Q: What surface does this antibody Fv cover on its target, the Pseudomonas DNA mismatch repair protein MutT? Here are the sequences.

Target: MEFTRDRFNGIIVNASSLPNDPQALQDAVDALVILIENERLALAWVTLPISNAQSIPIFTAAGFSFHSCLTDQLTLVRRPLDQVFVPFIPTHTVGAGAIVINEAGELLVVKERGTQGFKLPGGHVDNAERIQDSIEREVLEETGIESKF

Starting design: VH: EVQLQESGPSLVKPSQTLSLTCSVTGDSVTKGFWSWIRKFPGNKLEYMGYILNNGITIYHPSLKSRISITRDTSKNQYYLQLNSVTTEDTATYYCASNTHYVWGAGTTVTVSS VL: DIVLTQSPATLSVTPGDSVSLSCRASQSISKTLHWYQQKSHESPRLLIKYATTLQSGIPSRFSGSGSGTDFTLSINSVETEDFGMYFCQQGFDGPRTFGGGTKLEIK

Backbone model:
């Protein structure tokens, strides 16, 4: 089993070096877990092409979890039970904007540097944030004005 | 200690099904991987296939259309069936533990009219 | 299929000689190569697993080396009980395959 080291005290397993024989793969993954524990690595990564899908149960039984999935591949990660940050790449982002009106019926708008015209305040919804909280946060950040949803 | 013993017919007619039993003592057939291997006249060895601990089977591609490996956990046995045999299937048949690297004594099967 | 080529086919030696048996794989199998001994009228016995690991109960005069495609089984000071057939077997990729064997015989 071949792997490379990353800058975060982790390793990236070379999936093309993995045996397709189930017994040989099990033995290789067992040895990898021992290496991770002896060296106290923060993370171990493997990206399996869809053709290696039969390898998934051996890796998950060894403590690897799903990280990300593309059409033709699945990335798995193993970390100690400690709360170690694992990079996440979202598949989608959600944008939210606000129509903010004062008591005189006037519309709040913003002007971005380098563009012509005005637009509504807004931006991306942060991970695990409620949409209404995101809108209130973005209005305050972009305009300095507190608003009520 | 793990021990394996093959049993079955020593003579099978062409076009019939060869059926062999492996009796296992010292470990459970639900643990590890269990295989069938044969040795042809002339000392050529062929790995026929094996059954995994979860019951999934993996077969040699040349045998895939006519081989079956099964198990009976209550008897602690696993089985080989080879359909449509020819004289070219004449061999000594071994069962083996992949986990313990232990082989049975072997049973010679002749395919002849 | 991964082809394993063993050489020589026959090796004639006198007890006390030191010998090396070769196994060459048609593609890289890393260290996933096992060595078996089979004496007349016996089932095969594992000698070396994963190219270099001596199986429990096997005399220390047996050793294995190699990785990738080229593997060697060495016997230091052959004893009379060592004569017989020697097979290599790969378990890296399916189907699992055996070499053609080397017959070690008395000169």
């Amino acid at each position: 089993m071949e792997f490379t080291r990353d800058r975060f005290n982790g390793i990236i397993v070379n999936a093309s070096s993995l045996p397709n024989d189930p017994q040989a793969l099990q033995d290789a993954v067992d040895a990898l877990v021992i290496l991770i524990e002896n060296e106290r690595l923060a993370l171990a990564w493997v990206t399996l092409p869809i053709s290696n899908a039969q390898s998934i149960p051996i890796f998950t039984a060894a403590g690897f979890s799903f990280h990300s999935c593309l059409t033709d591949q699945l990335t798995l990660v193993r970390r100690p039970l400690d709360q170690v940050f694992v990079p996440f790449i979202p598949t989608h982002t959600v944008g939210a904007g606000a129509i903010v009106i004062n008591e005189a019926g006037e519309l709040l708008v913003v002007k971005e540097r380098g563009t012509q015209g005005f637009k509504l305040p807004g931006g991306h919804v942060d991970n695990a944030e409620r949409i209404q909280d995101s809108i209130e946060r973005e209005v305050l950040e972009e305009t300095g004005i507190e608003s009520k949803f | 200690e793990v021990q394996l013993q093959e049993s079955g017919p020593s003579l099978v007619k062409p076009s019939q099904t060869l059926s062999l039993t492996c009796s296992v003592t010292g470990d459970s057939v639900t643990k590890g991987f269990w295989s069938w291997i044969r040795k042809f006249p002339g000392n050529k060895l062929e790995y026929m296939g094996y059954i995994l601990n979860n019951g999934i089977t993996i077969y040699h591609p040349s045998l895939k259309s006519r081989i079956s490996i099964t198990r009976d956990t209550s008897k602690n046995q696993y089985y080989l069936q080879l359909n449509s045999v020819t004289t070219e299937d004449t061999a000594t048949y071994y069962c083996a533990s992949n986990t313990h690297y232990v082989w049975g004594a072997g049973t010679t099967v002749t395919v002849s009219s | 299929d991964i082809v394993l080529t063993q050489s020589p086919a026959t090796l004639s030696v006198t007890p006390g000689d030191s010998v090396s048996l070769s196994c060459r794989a048609s593609q890289s199998i890393s260290k996933t190569l096992h060595w078996y001994q089979q004496k007349s009228h016996e089932s095969p016995r594992l000698l070396i697993k994963y190219a270099t690991t001596l199986q429990s109960g096997i005399p220390s005069r047996f050793s294995g080396s190699g990785s990738g495609t080229d593997f060697t089984l060495s016997i230091n000071s052959v004893e009379t009980e060592d004569f017989g057939m020697y097979f290599c077997q790969q378990g890296f990729d399916g189907p699992r395959t055996f070499g053609g064997g080397t017959k070690l015989e008395i000169k």

A: It covers a short loop and the helix that follows, roughly Leu18 to Asp27. All structures and outcomes here are computed, not measured. H: and L: mark the binder's heavy and light chains, target residues have no prefix, and numbering is sequential along each chain.

Initially, light-chain CDR3 runs along the loop, heavy-chain residues gather around Pro22 and Gln23, and L:Tyr50 reaches Asp27. Each variant is compared with the working design, the best so far.

Q: What happens with H:Phe33 to Leu plus L:Phe92 to Leu?

A: This variant is predicted to bind far worse. H:Phe33 rests against Pro22 and Gln23, and L:Phe92 against Leu18 and Pro19. Leucine may cover these surfaces less well than an aromatic ring, but the variant cannot be placed reliably, and neither mutation can be blamed individually.

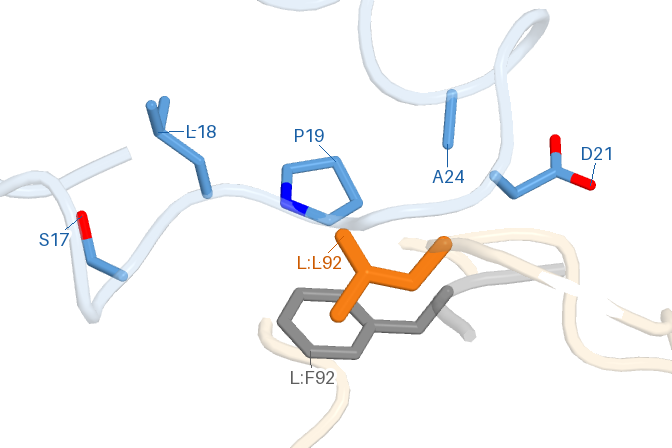
L:Phe92 to Leu, overlaid on the earlier pose, with the old side chain gray, the new one orange and target residues, including Leu18 and Pro19, blue. Only one of the repeated predictions is pictured each time, with dashes for its possible hydrogen bonds; a bond that most other predictions lack is treated as absent in the text.

Q: And L:Thr32 to Ser?

A: It comes out behind in the prediction. The threonine only grazes Ala24, and the serine variant has no dependable pose. So slight a contact does not explain the loss.

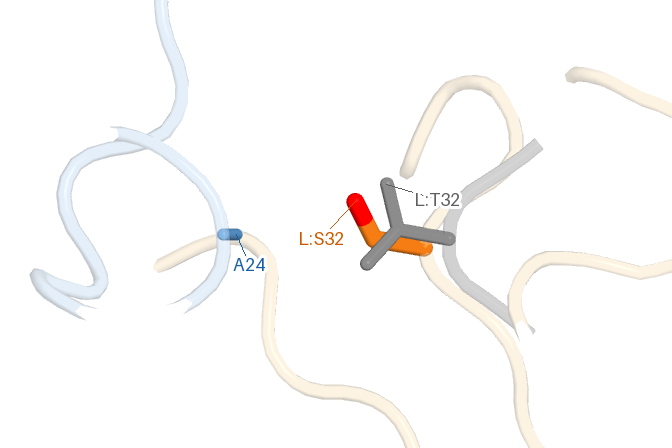
L:Thr32 to Ser beside Ala24.

Q: What about L:Gly91 to Ser?

A: Predicted binding is about the same. Glycine brushes Asp21 and Ala24, and serine adds only a faint touch on Pro19. The starting sequence remains the working design.

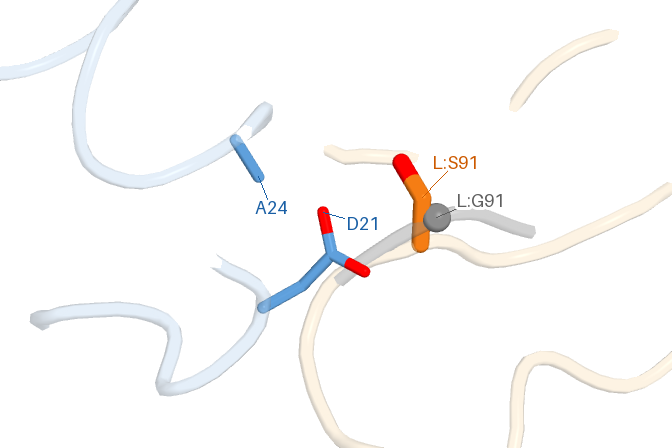
L:Gly91 to Ser with Asp21 and Ala24.

Q: How does H:Asn98 to Asp fare with L:Phe92 to Trp?

A: The pair is predicted to bind better and enters the working design. Tryptophan keeps the packing on Leu18 and Pro19 and the backbone hydrogen bonds with Asn20 and Asp21, while its larger ring also reaches Ser17. H:Asp98 stays against Gln23 but loses its backbone hydrogen bond there, and H:Thr99 gains a bond to Gln23. L:Asp93 and L:Gly94 lose hydrogen bonds to Asn20. Broader loop coverage may help, though either mutation could be responsible.

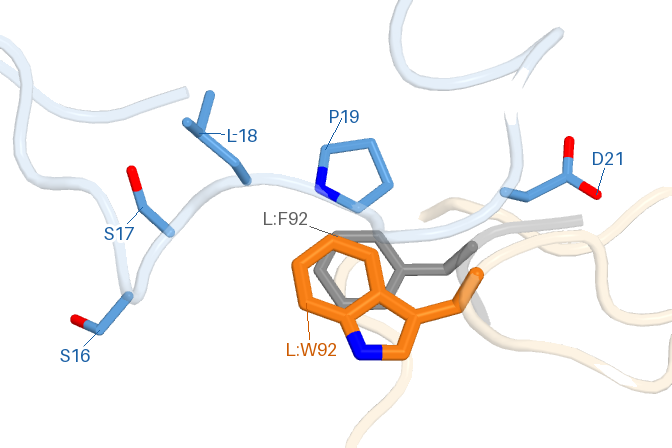
L:Phe92 to Trp near Ser17, Leu18 and Pro19.

Q: What does L:Tyr50 to Phe do?

A: It gives a far poorer predicted binder. The tyrosine lies against Asp27 and hydrogen-bonds to it. Phenylalanine lacks only the hydroxyl, which suggests that this bond matters, although no trustworthy pose emerges.

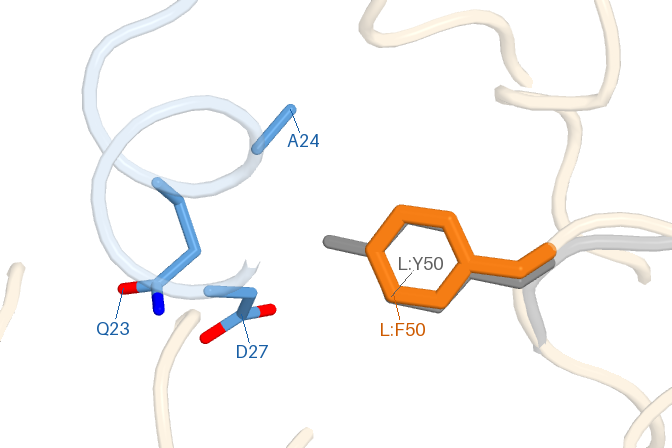
L:Tyr50 to Phe, overlaid on the earlier pose, with Gln23, Ala24 and Asp27.

Q: And H:Phe33 to Leu with L:Tyr50 to Trp?

A: This comes out far behind in the prediction, with its placement uncertain. It removes both the ring covering Pro22, Gln23 and Gln26 and the hydroxyl bonded to Asp27. Either loss, or tryptophan's bulk, could account for that.

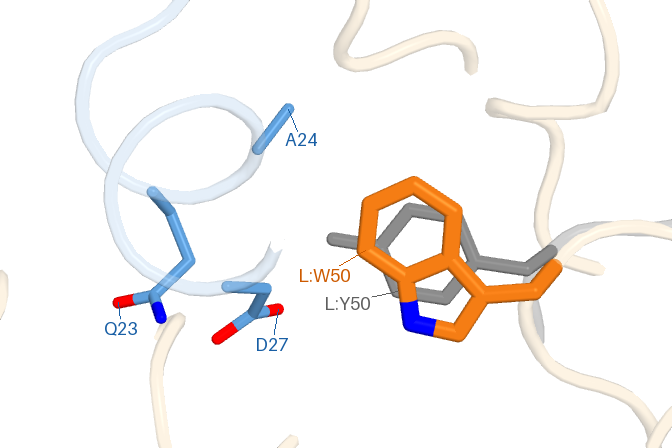
L:Tyr50 to Trp, overlaid on the earlier pose, near Ala24 and Asp27.

Q: What about H:Thr30 to Ser with L:Gly91 to Ser?

A: The prediction is essentially level, and neither is kept. H:30 makes no lasting target contact with either side chain. L:Ser91 now presses against Asp21, and L:Tyr50 against Ala24, without evident benefit.

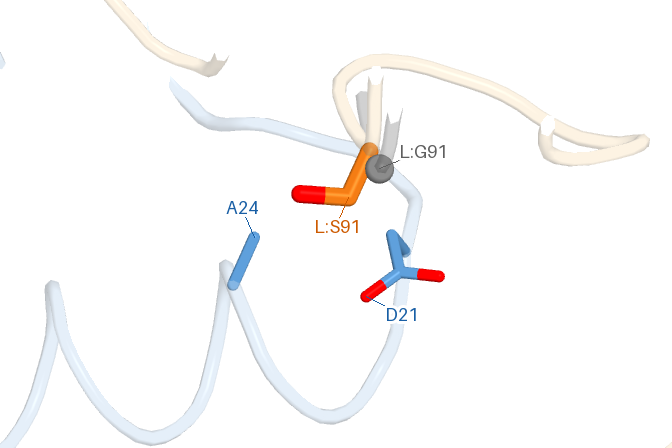
L:Gly91 to Ser beside Asp21 and Ala24.

Q: How does L:Gly94 to Leu fare?

A: The variant is a better predicted binder and becomes the working design. The glycine has no consistent target contact, whereas leucine packs against Asp21. The added side chain probably fills unused space where the loop meets the helix.

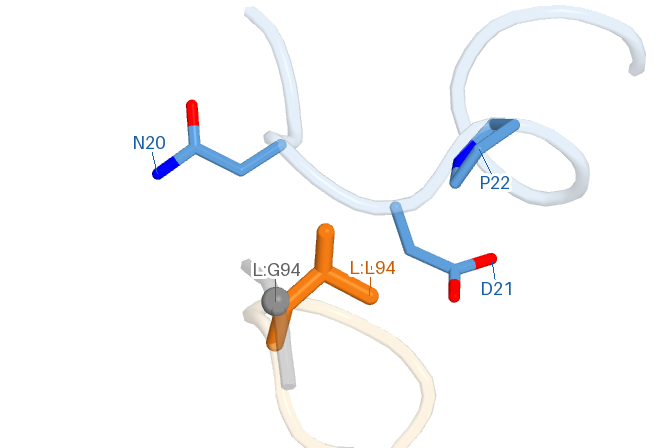
L:Gly94 to Leu with Asn20, Asp21 and Pro22.

Q: And H:Tyr101 to Phe?

A: Predicted binding hardly changes, so tyrosine stays. It skims Gln23 and Asp27, while phenylalanine skims only Asp27. This hydroxyl seems to contribute little in the present design.

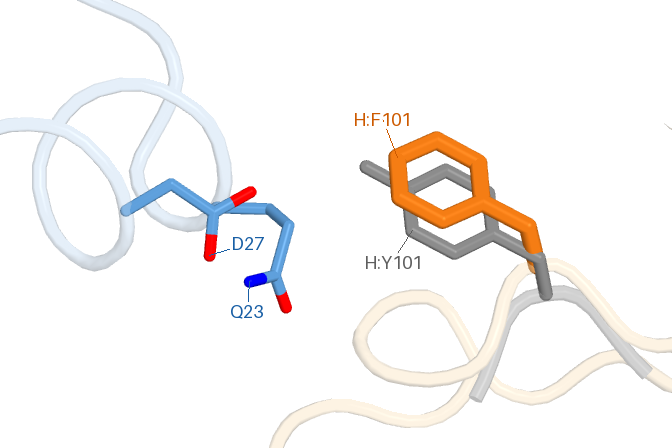
H:Tyr101 to Phe near Gln23 and Asp27.

Q: What happens with H:Leu52 to Val plus L:Asp93 to Leu?

A: That variant is predicted to bind much worse. The shorter valine loses the contact with Pro22. L:Leu93 lies against Pro19 and Asn20, but cannot make the hydrogen bond that aspartate forms with Asn20 in the working design. The binder also shifts, losing the H:Thr99 bond to Gln23 and the packing of L:Tyr50 on Asp27 and L:Arg96 on Asp21. Either mutation might trigger this wider disruption.

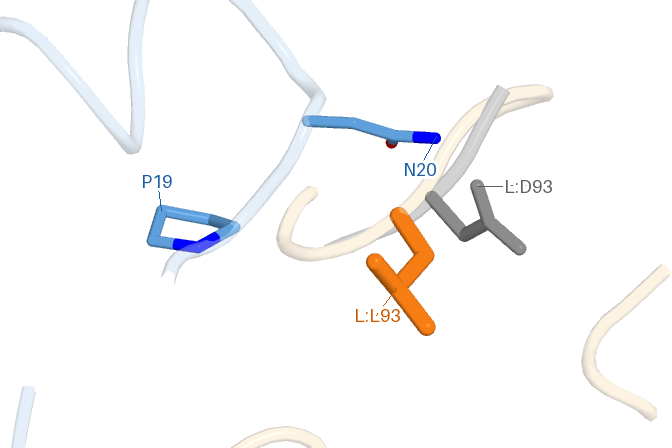
L:Asp93 to Leu beside Pro19 and Asn20.

Q: What about L:Tyr50 to Trp with L:Trp92 to Tyr?

A: It is a much poorer predicted binder, with no reliable pose. Both positions stay aromatic, but one gives up the hydroxyl directed at Asp27 and the other the broad ring over Leu18 and Pro19. Aromatic character alone appears insufficient at one or both.

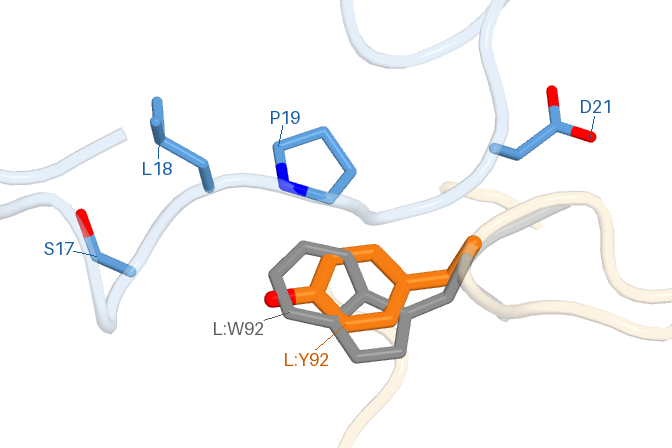
L:Trp92 to Tyr with Ser17, Leu18 and Pro19.

Q: And H:Leu52 to Trp with L:Arg96 to Tyr?

A: The prediction puts this far behind. Tyrosine cannot replace arginine's salt bridge with Asp21, and tryptophan may crowd Pro22, where leucine fits. Both are inferences, since the variant's position on the target is unresolved.

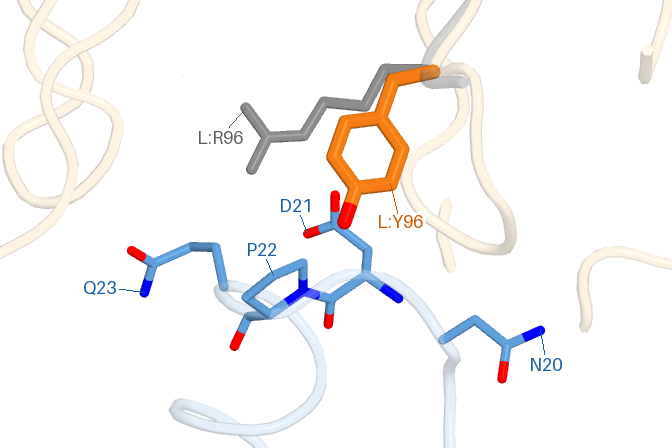
L:Arg96 to Tyr, overlaid on the earlier pose, near Asp21, Pro22 and Gln23.

Q: What does L:Tyr50 to Phe do now that L:Leu94 is present?

A: Again it is predicted to bind far worse. This time the modelled ring still rests on Asp27 while the hydrogen bond disappears, which points more directly to the hydroxyl as a needed donor for the carboxylate.

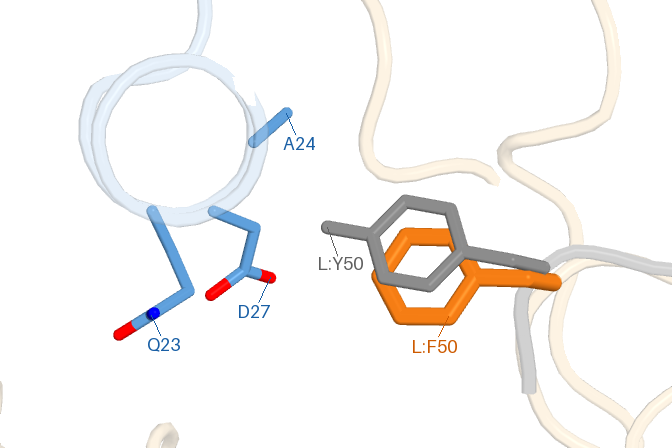
L:Tyr50 to Phe with Gln23, Ala24 and Asp27.

Q: How about L:Tyr50 to Asp plus L:Leu94 to Met?

A: Together they come out far behind in the prediction. Aspartate loses the contact with Asp27, plausibly because it is short and carries the same charge. Methionine leans on Pro22 instead of Asp21, and its own effect cannot be separated.

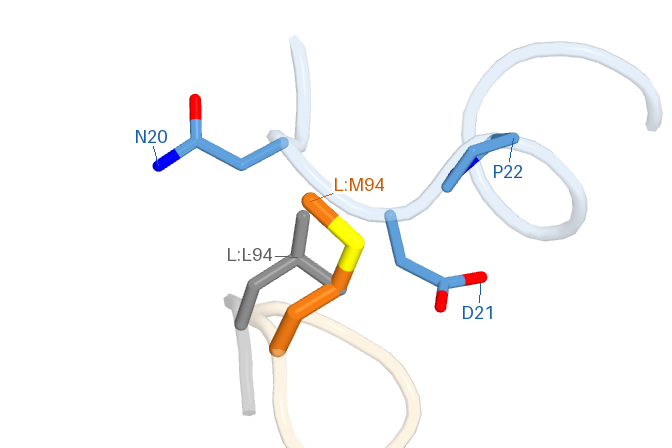
L:Leu94 to Met beside Asn20, Asp21 and Pro22.

Q: And L:Tyr50 to Ile with L:Arg96 to Leu?

A: Predicted binding is far worse, and no convincing pose is found. These hydrocarbon side chains can supply neither the hydrogen bond to Asp27 nor the salt bridge to Asp21, probably depriving both acidic groups of important partners.

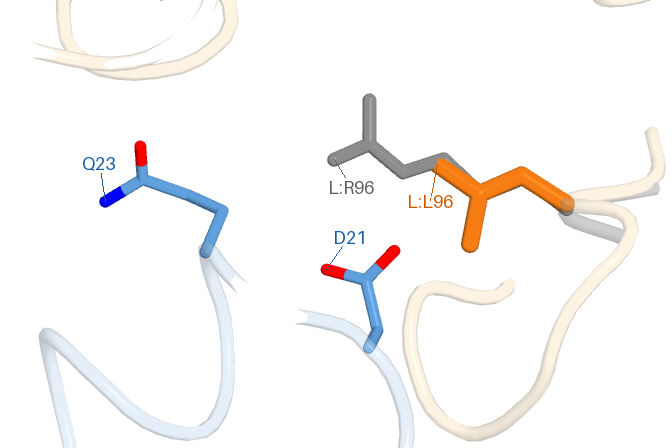
L:Arg96 to Leu, overlaid on the earlier pose, with Asp21 and Gln23.

Q: What happens with H:Asp98 to Ser?

A: It roughly ties in the prediction, and aspartate is retained. Packing against Gln23 dwindles to a light touch with serine, suggesting that this contact contributes little.

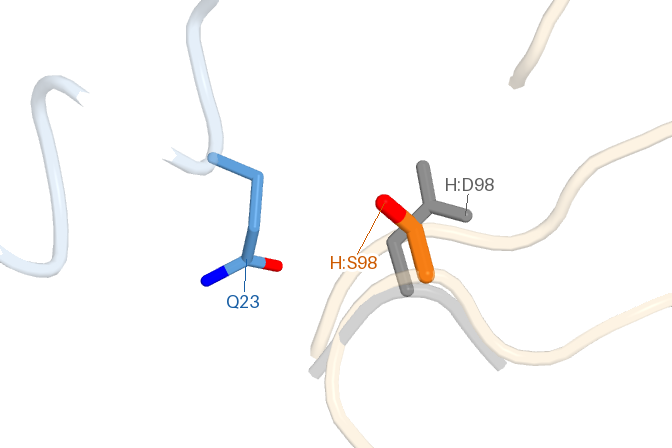
H:Asp98 to Ser beside Gln23.

Q: What about H:Tyr50 to Thr with H:Thr99 to Ser?

A: This variant comes out ahead in the prediction, and both mutations are kept. H:Tyr50 only grazes Asp21, and its replacement has no steady contact. H:Ser99 just brushes Gln23, where threonine makes a hydrogen bond. These reduced contacts do not explain the gain, and neither mutation is tested alone.

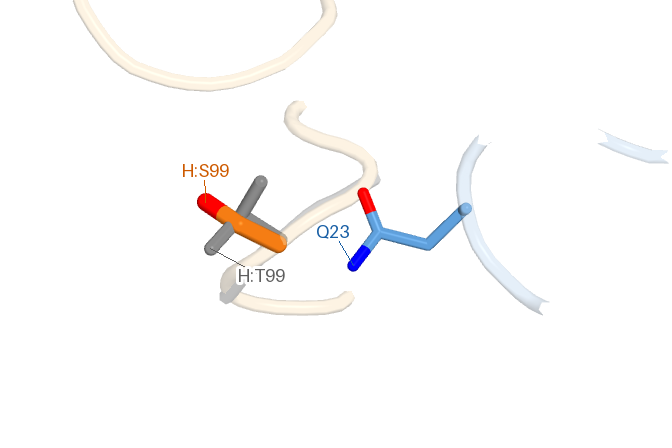
H:Thr99 to Ser beside Gln23.

Q: Which design is best overall?

A: That one, which is predicted to bind far better than the start. It carries H:Tyr50 to Thr, H:Asn98 to Asp, H:Thr99 to Ser, L:Phe92 to Trp and L:Gly94 to Leu, and its interface is modelled with confidence.

Final design: VH: EVQLQESGPSLVKPSQTLSLTCSVTGDSVTKGFWSWIRKFPGNKLEYMGTILNNGITIYHPSLKSRISITRDTSKNQYYLQLNSVTTEDTATYYCASDSHYVWGAGTTVTVSS VL: DIVLTQSPATLSVTPGDSVSLSCRASQSISKTLHWYQQKSHESPRLLIKYATTLQSGIPSRFSGSGSGTDFTLSINSVETEDFGMYFCQQGWDLPRTFGGGTKLEIK

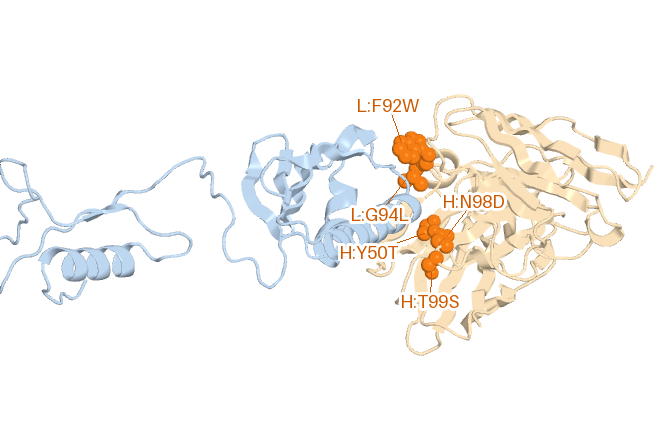
The final complex, with the target pale blue, the binder pale orange and side chains that differ from the start as orange spheres.

Q: What does this target want from a binder?

A: The predictions favor polar partners for its acidic residues, with close packing around them. The clearest cases are tyrosine at L:50, whose hydroxyl bonds to Asp27, and leucine rather than glycine at L:94, which ends up against Asp21 and Pro22.

Other preferences rest on paired mutations and are less certain: positively charged L:Arg96 for Asp21, the broad ring of L:Trp92 over Leu18 and Pro19, hydrogen-bonding L:Asp93 for Asn20, and hydrophobic H:Phe33 and H:Leu52 around Pro22. H:Ile58, never mutated, also covers that proline. H:Tyr101 bonds to Asp27 in the final model, though phenylalanine is tolerated earlier.

The predictions accept serine at L:91 and H:98, and favor the smaller pair H:Thr50 and H:Ser99. They argue against replacing L:Tyr50, trimming L:Thr32 to serine, and combinations that remove the salt bridge or shrink the side chains around Pro22.